Biochemist: The target is a DUF559 domain-containing protein from unclassified Planctomycetota, and the binder is an antibody Fv.

Target: MIKLLEQYLGSINESIYNKKRPRAEGTELITSVIQTFAKENQFGFEREVFLGLTRKTNDYKGLIDIIIIKPDGTRYAIEIDSSNKKWSLEKLIHAHNIGYVPVWIRWHTKIKIEIPKHINLINLIKGK

Starting Fv: VH: QVQLVQSGAEVKKPGSSVKVSCKASGGNFNRLLISWVRQAPGQGLEWMGGILPKSGSANYAQKFQGRVTITADESSAYMELSSLRSEDTAVYYCATIDLRSPYNYFEYWGQGTLVTVSS VL: DIQMTQSPSTLSASVGDRVTITCRASQNINNALAWYQQKPGKAPNLLIYKADTLHTGVPSRFSGSGSGTEFTLTISSLQPDDLATYYCQQTKGPYTFGQGTKVEVK

Where is the site?

Structural biologist: It centres on the target's Ile69 to Arg75 stretch, two strands joined by a loop at Pro71 and Asp72. VH also reaches target Gln42, while VL meets a helix end at target His96, Asn97 and Ile98, followed by Gly99. Numbering is sequential along each chain. All structures and binding effects here are computed, not measured.

Biochemist: Each step builds on the best design so far, the template. Does VH Ala58→Tyr + VL Ala32→Phe match, exceed or fall short of the starting binding?

Structural biologist: It is predicted to fall far short. VH Ala58 only grazes target Pro71, and VL Ala32 target Ile98 and Gly99. With both aromatics, the Fv cannot be placed reliably. Crowding is plausible, but neither substitution can be singled out.

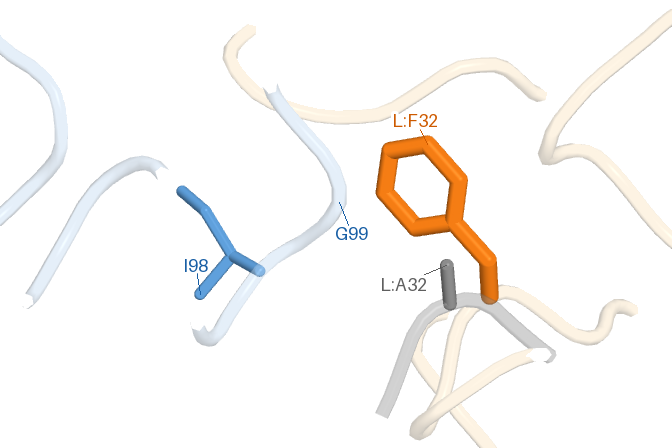
VL Ala32→Phe, with the old side chain gray, the new one orange, and target Ile98 and Gly99 blue. The close-ups each come from a single predicted structure, whose polar contacts are dashed; the description keeps to bonds found in a majority of the models.

Biochemist: Does VH Ser55→Lys + VL Lys92→Tyr weaken or strengthen the association?

Structural biologist: It weakens the modelled association. VL Tyr92 keeps the contact with target Gly99 and adds a hydrogen bond to target His96. However, VH Lys55 merely rests against target Gln42 and Phe43, giving up serine's hydrogen bonds with Gln42. That loss may outweigh the gain.

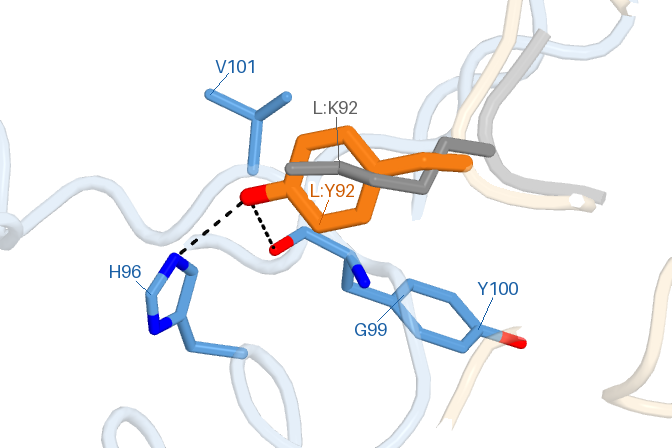
VL Lys92→Tyr beside target His96, Gly99 and Tyr100.

Biochemist: Does VH Ser57→Thr leave affinity intact?

Structural biologist: No, predicted affinity drops sharply. Threonine keeps the hydrogen bond to the target Gln42 backbone and adds contact with target Pro71. But VH Ser55 loses its backbone bond to Gln42, and VH Asn59 its bond to target Asp72. The extra methyl probably nudges CDR-H2 out of position.

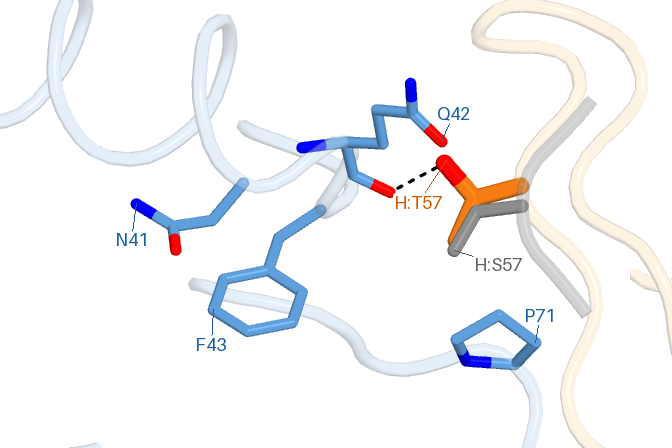
VH Ser57→Thr near target Gln42, Phe43 and Pro71.

Biochemist: How does VL Ala32→Leu + VL Pro94→Arg stack up against the template?

Structural biologist: Behind it in predicted binding. The leucine leans on target Gly99, and the arginine adds a backbone hydrogen bond with target Asp72, which proline only touches. Yet the same two CDR-H2 bonds disappear, suggesting that the added bulk shifts how the whole Fv sits.

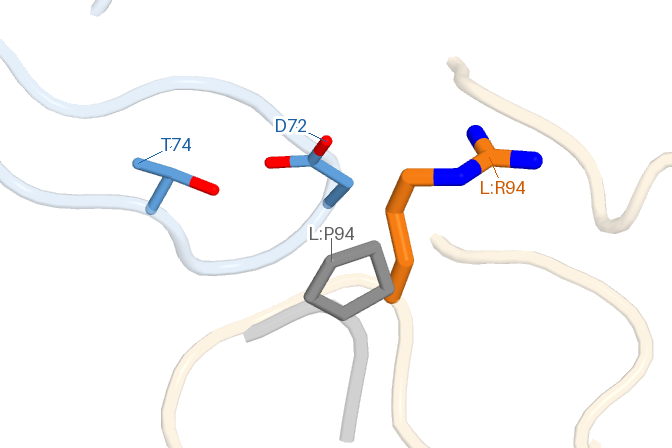
VL Pro94→Arg with target Asp72 and Thr74.

Biochemist: Can VL Lys92→Gln be regarded as beneficial?

Structural biologist: No, it is computed to be detrimental. This CDR-L3 lysine lies against target Gly99, whereas glutamine only brushes target Gly73, Thr74 and Gly99. Lysine's long hydrocarbon stem seems to supply packing that the shorter amide cannot.

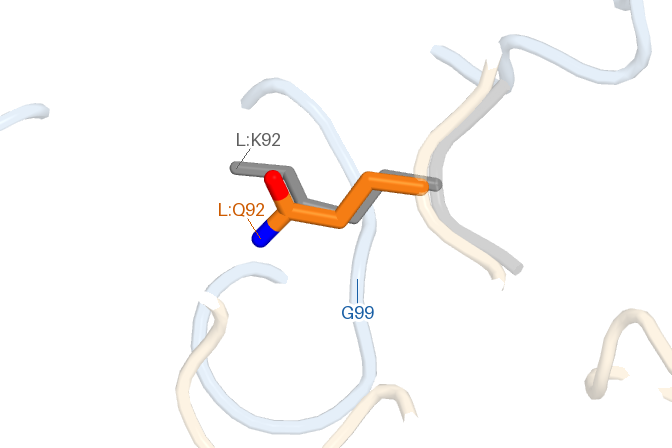
VL Lys92→Gln next to target Gly99.

Biochemist: Does VL Pro94→Ser retain, exceed or fall short of the template's binding?

Structural biologist: It is predicted to exceed it by a wide margin, and becomes the template. Proline sits against target Asp72 but cannot donate a hydrogen bond. Serine offers both a backbone NH and a hydroxyl, and bonds to that aspartate's backbone and carboxylate, which likely explains the gain. VH Tyr103 also picks up a backbone bond to target Arg75.

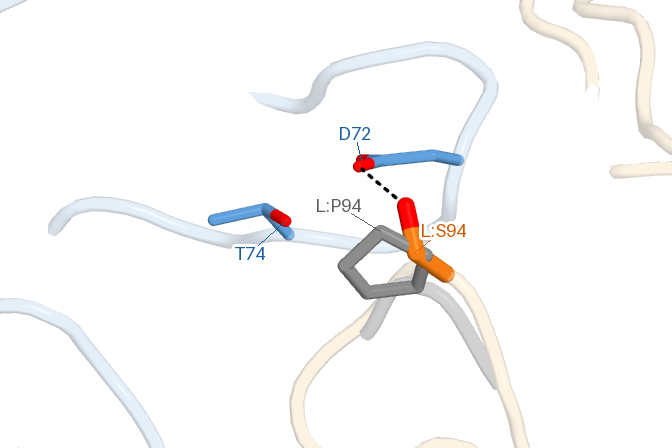
VL Pro94→Ser with target Asp72 and Thr74.

Biochemist: Is the association weaker or stronger with VH Tyr103→Phe + VL Ser94→Gly?

Structural biologist: Much weaker, by prediction. In CDR-H3, phenylalanine still touches target Ile98 but loses the backbone bond to target Arg75. Glycine keeps the backbone bond with target Asp72 but loses serine's side-chain bond and packing. Two hydroxyls go at once, so their shares are unclear.

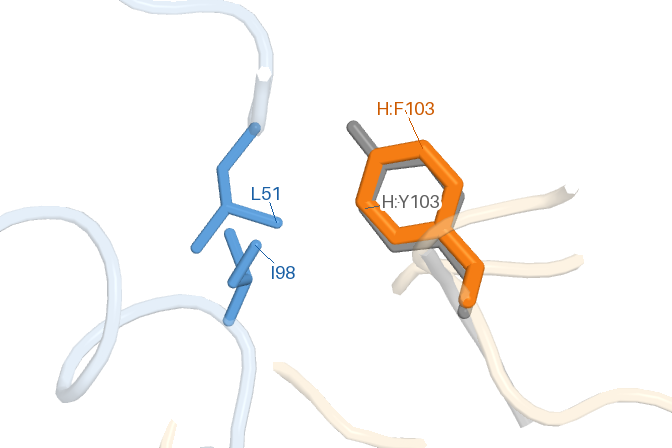
VH Tyr103→Phe near target Leu51 and Ile98.

Biochemist: Is affinity preserved with VH Ser57→Phe?

Structural biologist: No, computed affinity drops. The ring lies against target Gln42 and Phe43 but cannot make serine's hydrogen bond to the Gln42 backbone. VH Ser55 and VH Tyr103 lose backbone bonds too. As with threonine, a larger residue here appears to unsettle the loop.

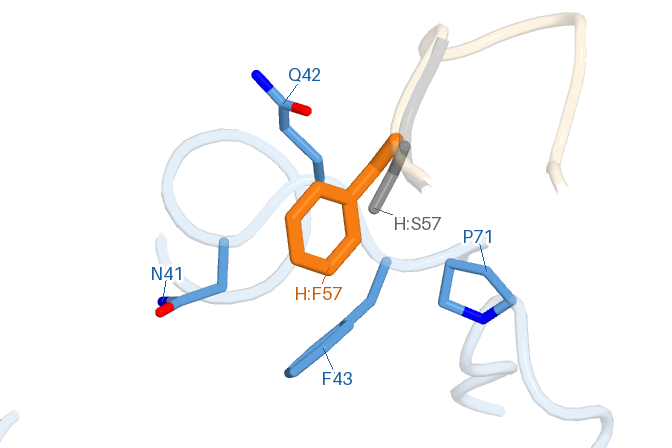
VH Ser57→Phe near target Gln42, Phe43 and Pro71.

Biochemist: How does VL Asn31→Gly compare with the template?

Structural biologist: Roughly level in modelled binding, so the template stays. In the current template, this CDR-L1 asparagine only skims target Asn97 and Ile98. Glycine makes a backbone hydrogen bond with Asn97, so the asparagine side chain apparently contributes little.

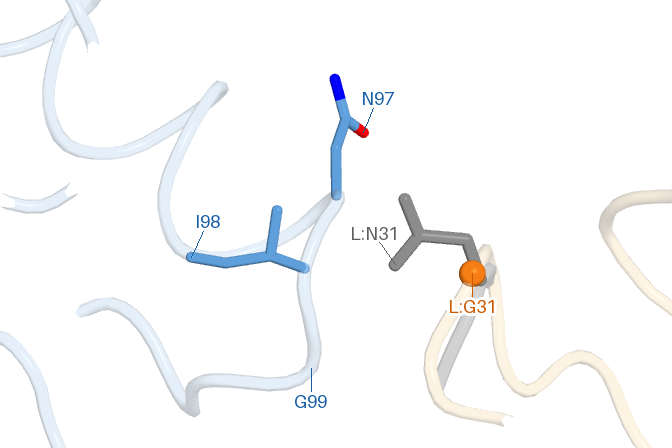
VL Asn31→Gly beside target Asn97, Ile98 and Gly99.

Biochemist: Does VL Tyr95→Arg help engage the target?

Structural biologist: No, it is predicted to hurt. Tyrosine rests on target Asp72, and arginine hardly reaches that residue despite its opposite charge. VH Arg100 gains a salt bridge with target Glu46, but VH hydrogen bonds to target Asp72 and Arg75 go. The ring probably helps seat the target loop.

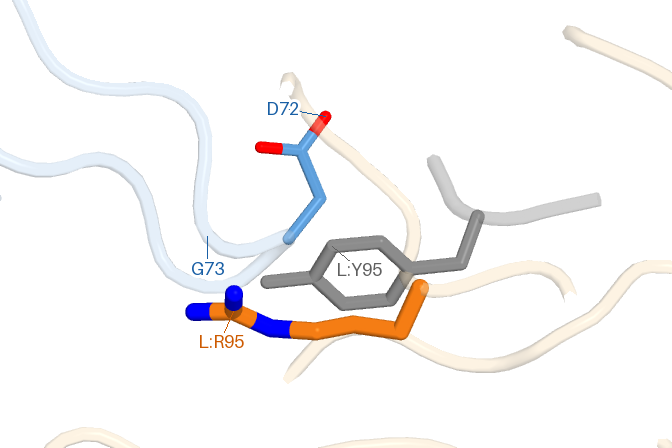
VL Tyr95→Arg with target Asp72 and Gly73.

Biochemist: Does VH Asn104→Gln match, beat or trail the template?

Structural biologist: It about matches its predicted binding and is not carried forward. Asparagine hydrogen-bonds to target Arg75 and the target Gly73 backbone, while the longer glutamine simply lies against Arg75. Other bonds go too, but new contacts with target Glu46 and a VH Leu99 backbone bond to Arg75 may compensate.

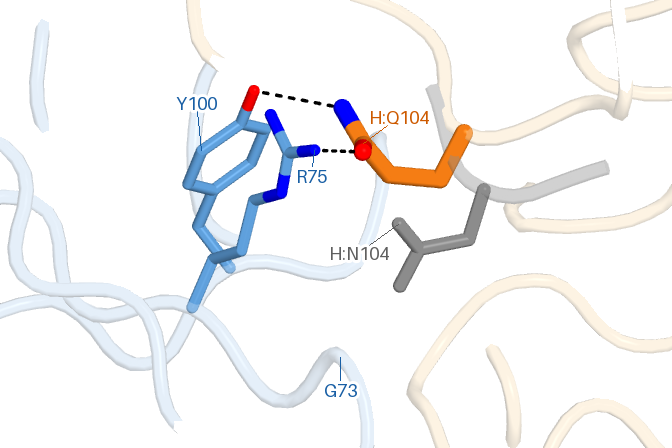
VH Asn104→Gln among target Gly73, Arg75 and Tyr100.

Biochemist: Does VL Ala32→Leu alone weaken or strengthen the association?

Structural biologist: It weakens the computed association. Leucine makes fuller contact than alanine with target Ile98 and Gly99, but VL Asn30 loses a hydrogen bond to target His96, and VH Tyr103 its bond to target Arg75. Every variant enlarging this alanine fares worse, which suggests there is little room.

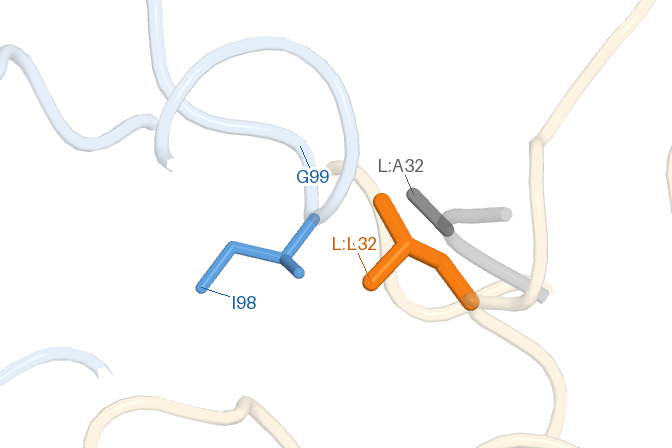
VL Ala32→Leu beside target Ile98 and Gly99.

Biochemist: Does VL Asn31→Ile leave affinity unchanged?

Structural biologist: No, predicted affinity increases, and this becomes the template. Where asparagine makes only glancing contact, isoleucine nestles against target Asn97 and Ile98 and forms a backbone bond with Asn97. Glycine makes that bond without benefit, so the nonpolar packing is the likely source.

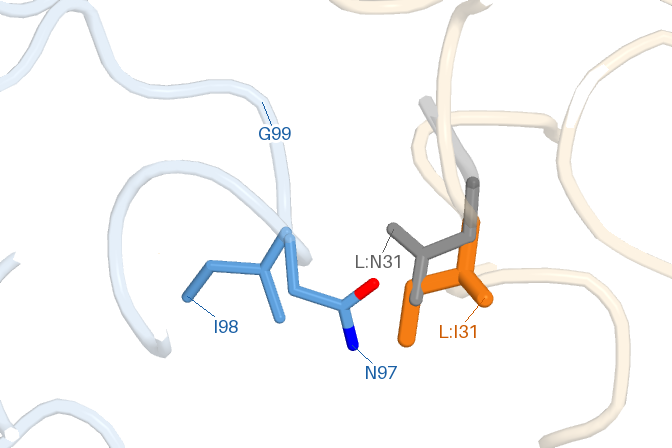
VL Asn31→Ile beside target Asn97, Ile98 and Gly99.

Biochemist: Where does VH Ile97→Thr + VH Ser101→Asn stand against the template?

Structural biologist: Ahead in modelled binding, and both are carried forward. Their own contacts don't explain it: VH position 97 still grazes target Arg75, and VH position 101 keeps its backbone bond to it. Elsewhere, VH Arg31 and VH Arg100 reach target Glu46 and the VH Asp98 backbone bonds to Arg75, while other bonds to target Asp72 and Arg75 go. CDR-H3 may settle differently, but neither substitution alone can be credited.

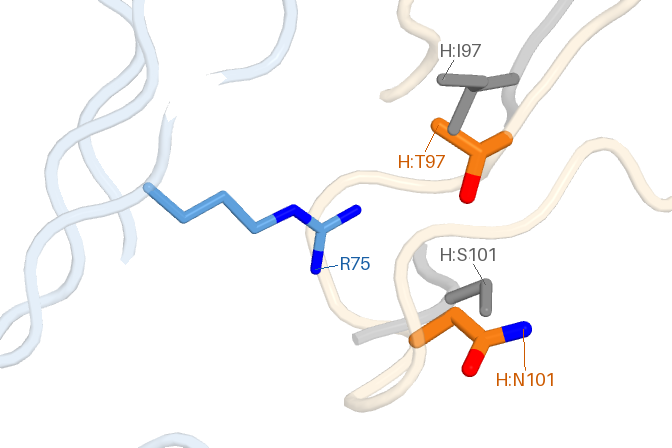
VH Ile97→Thr + VH Ser101→Asn with target Arg75.

Biochemist: Can VH Asn59→Ile be counted as beneficial?

Structural biologist: No, it is predicted to be inconsequential, and asparagine stays. Both residues touch target Pro71 and Asp72, and isoleucine adds target Lys70. The asparagine's hydrogen bond to Asp72 is already absent in this template, so there may be little to lose.

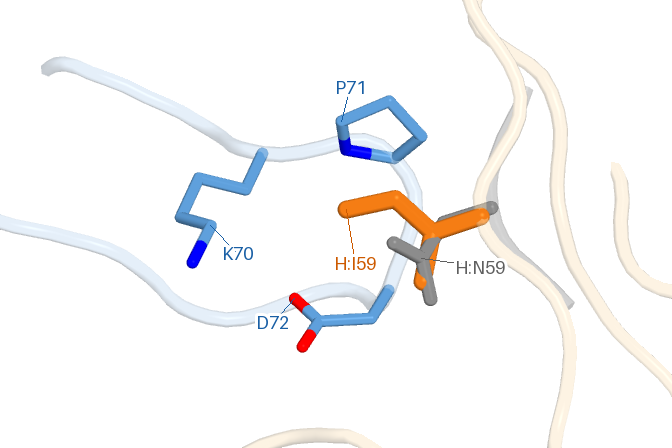
VH Asn59→Ile along target Lys70, Pro71 and Asp72.

Biochemist: Does VH Ala58→Arg + VH Asn101→Leu retain, exceed or fall short of the template's binding?

Structural biologist: It is expected to fall short. Arginine, like alanine, scarcely meets target Pro71, and leucine keeps the backbone bond to target Arg75. VH Ser57 regains its bond to target Gln42, while VH Arg31 leaves target Glu46. These contacts offer no clear explanation.

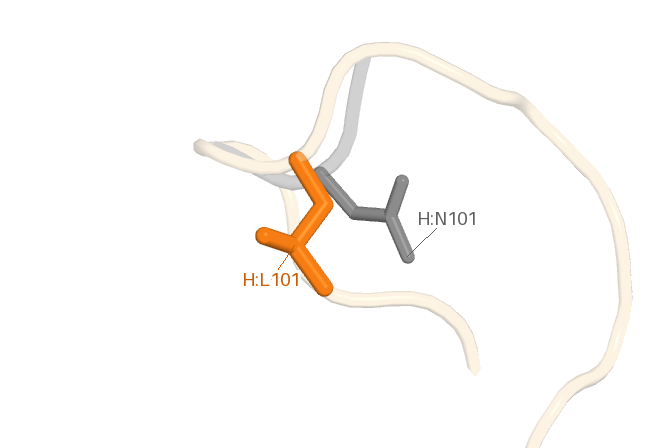
VH Asn101→Leu, with no target residue close enough to be drawn.

Biochemist: Which design is best overall?

Structural biologist: The one carrying VH Ile97→Thr + VH Ser101→Asn + VL Asn31→Ile + VL Pro94→Ser. Its predicted binding is far better than the starting Fv's, and its interface is modelled with confidence.

Final Fv: VH: QVQLVQSGAEVKKPGSSVKVSCKASGGNFNRLLISWVRQAPGQGLEWMGGILPKSGSANYAQKFQGRVTITADESSAYMELSSLRSEDTAVYYCATTDLRNPYNYFEYWGQGTLVTVSS VL: DIQMTQSPSTLSASVGDRVTITCRASQNINIALAWYQQKPGKAPNLLIYKADTLHTGVPSRFSGSGSGTEFTLTISSLQPDDLATYYCQQTKGSYTFGQGTKVEVK

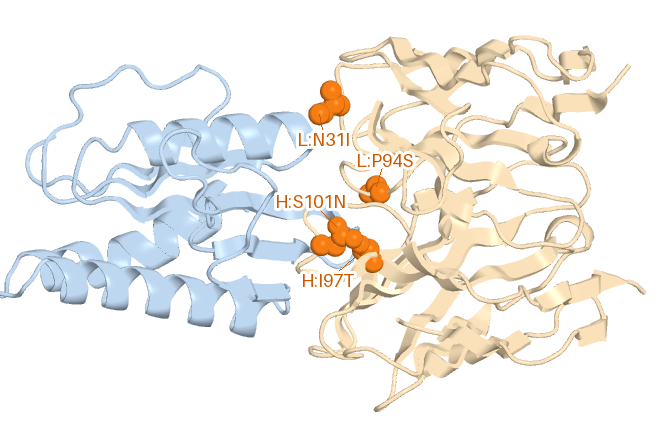
The whole final complex, with the target pale blue, the binder pale orange, and side chains that differ from the start as orange spheres.

Biochemist: So what does this target want from a binder?

Structural biologist: At the target's Asp72 loop, the predictions favor a small hydrogen-bond donor, serine, at VL position 94, with VL Tyr95 alongside. At the helix end, they favor nonpolar isoleucine at VL position 31 against target Asn97 and Ile98, while VL Asn30 bonds to target His96.

Target Arg75 is held largely by the CDR-H3 backbone, so loop shape probably matters there, with VH Thr97 and VH Asn101 favored as a pair. VH Arg100 forms a salt bridge with target Glu46, though that contact alone does not guarantee a gain. Near target Gln42, small serines are preferred at VH positions 55 and 57, with the clearer evidence at 57.

The predictions argue against bulk at VL position 32 or VH position 57, against trading VL Lys92 for glutamine, and against replacing VL Tyr95 with arginine, even beside an aspartate. On this surface, extra contact tends not to pay when it displaces existing hydrogen bonds.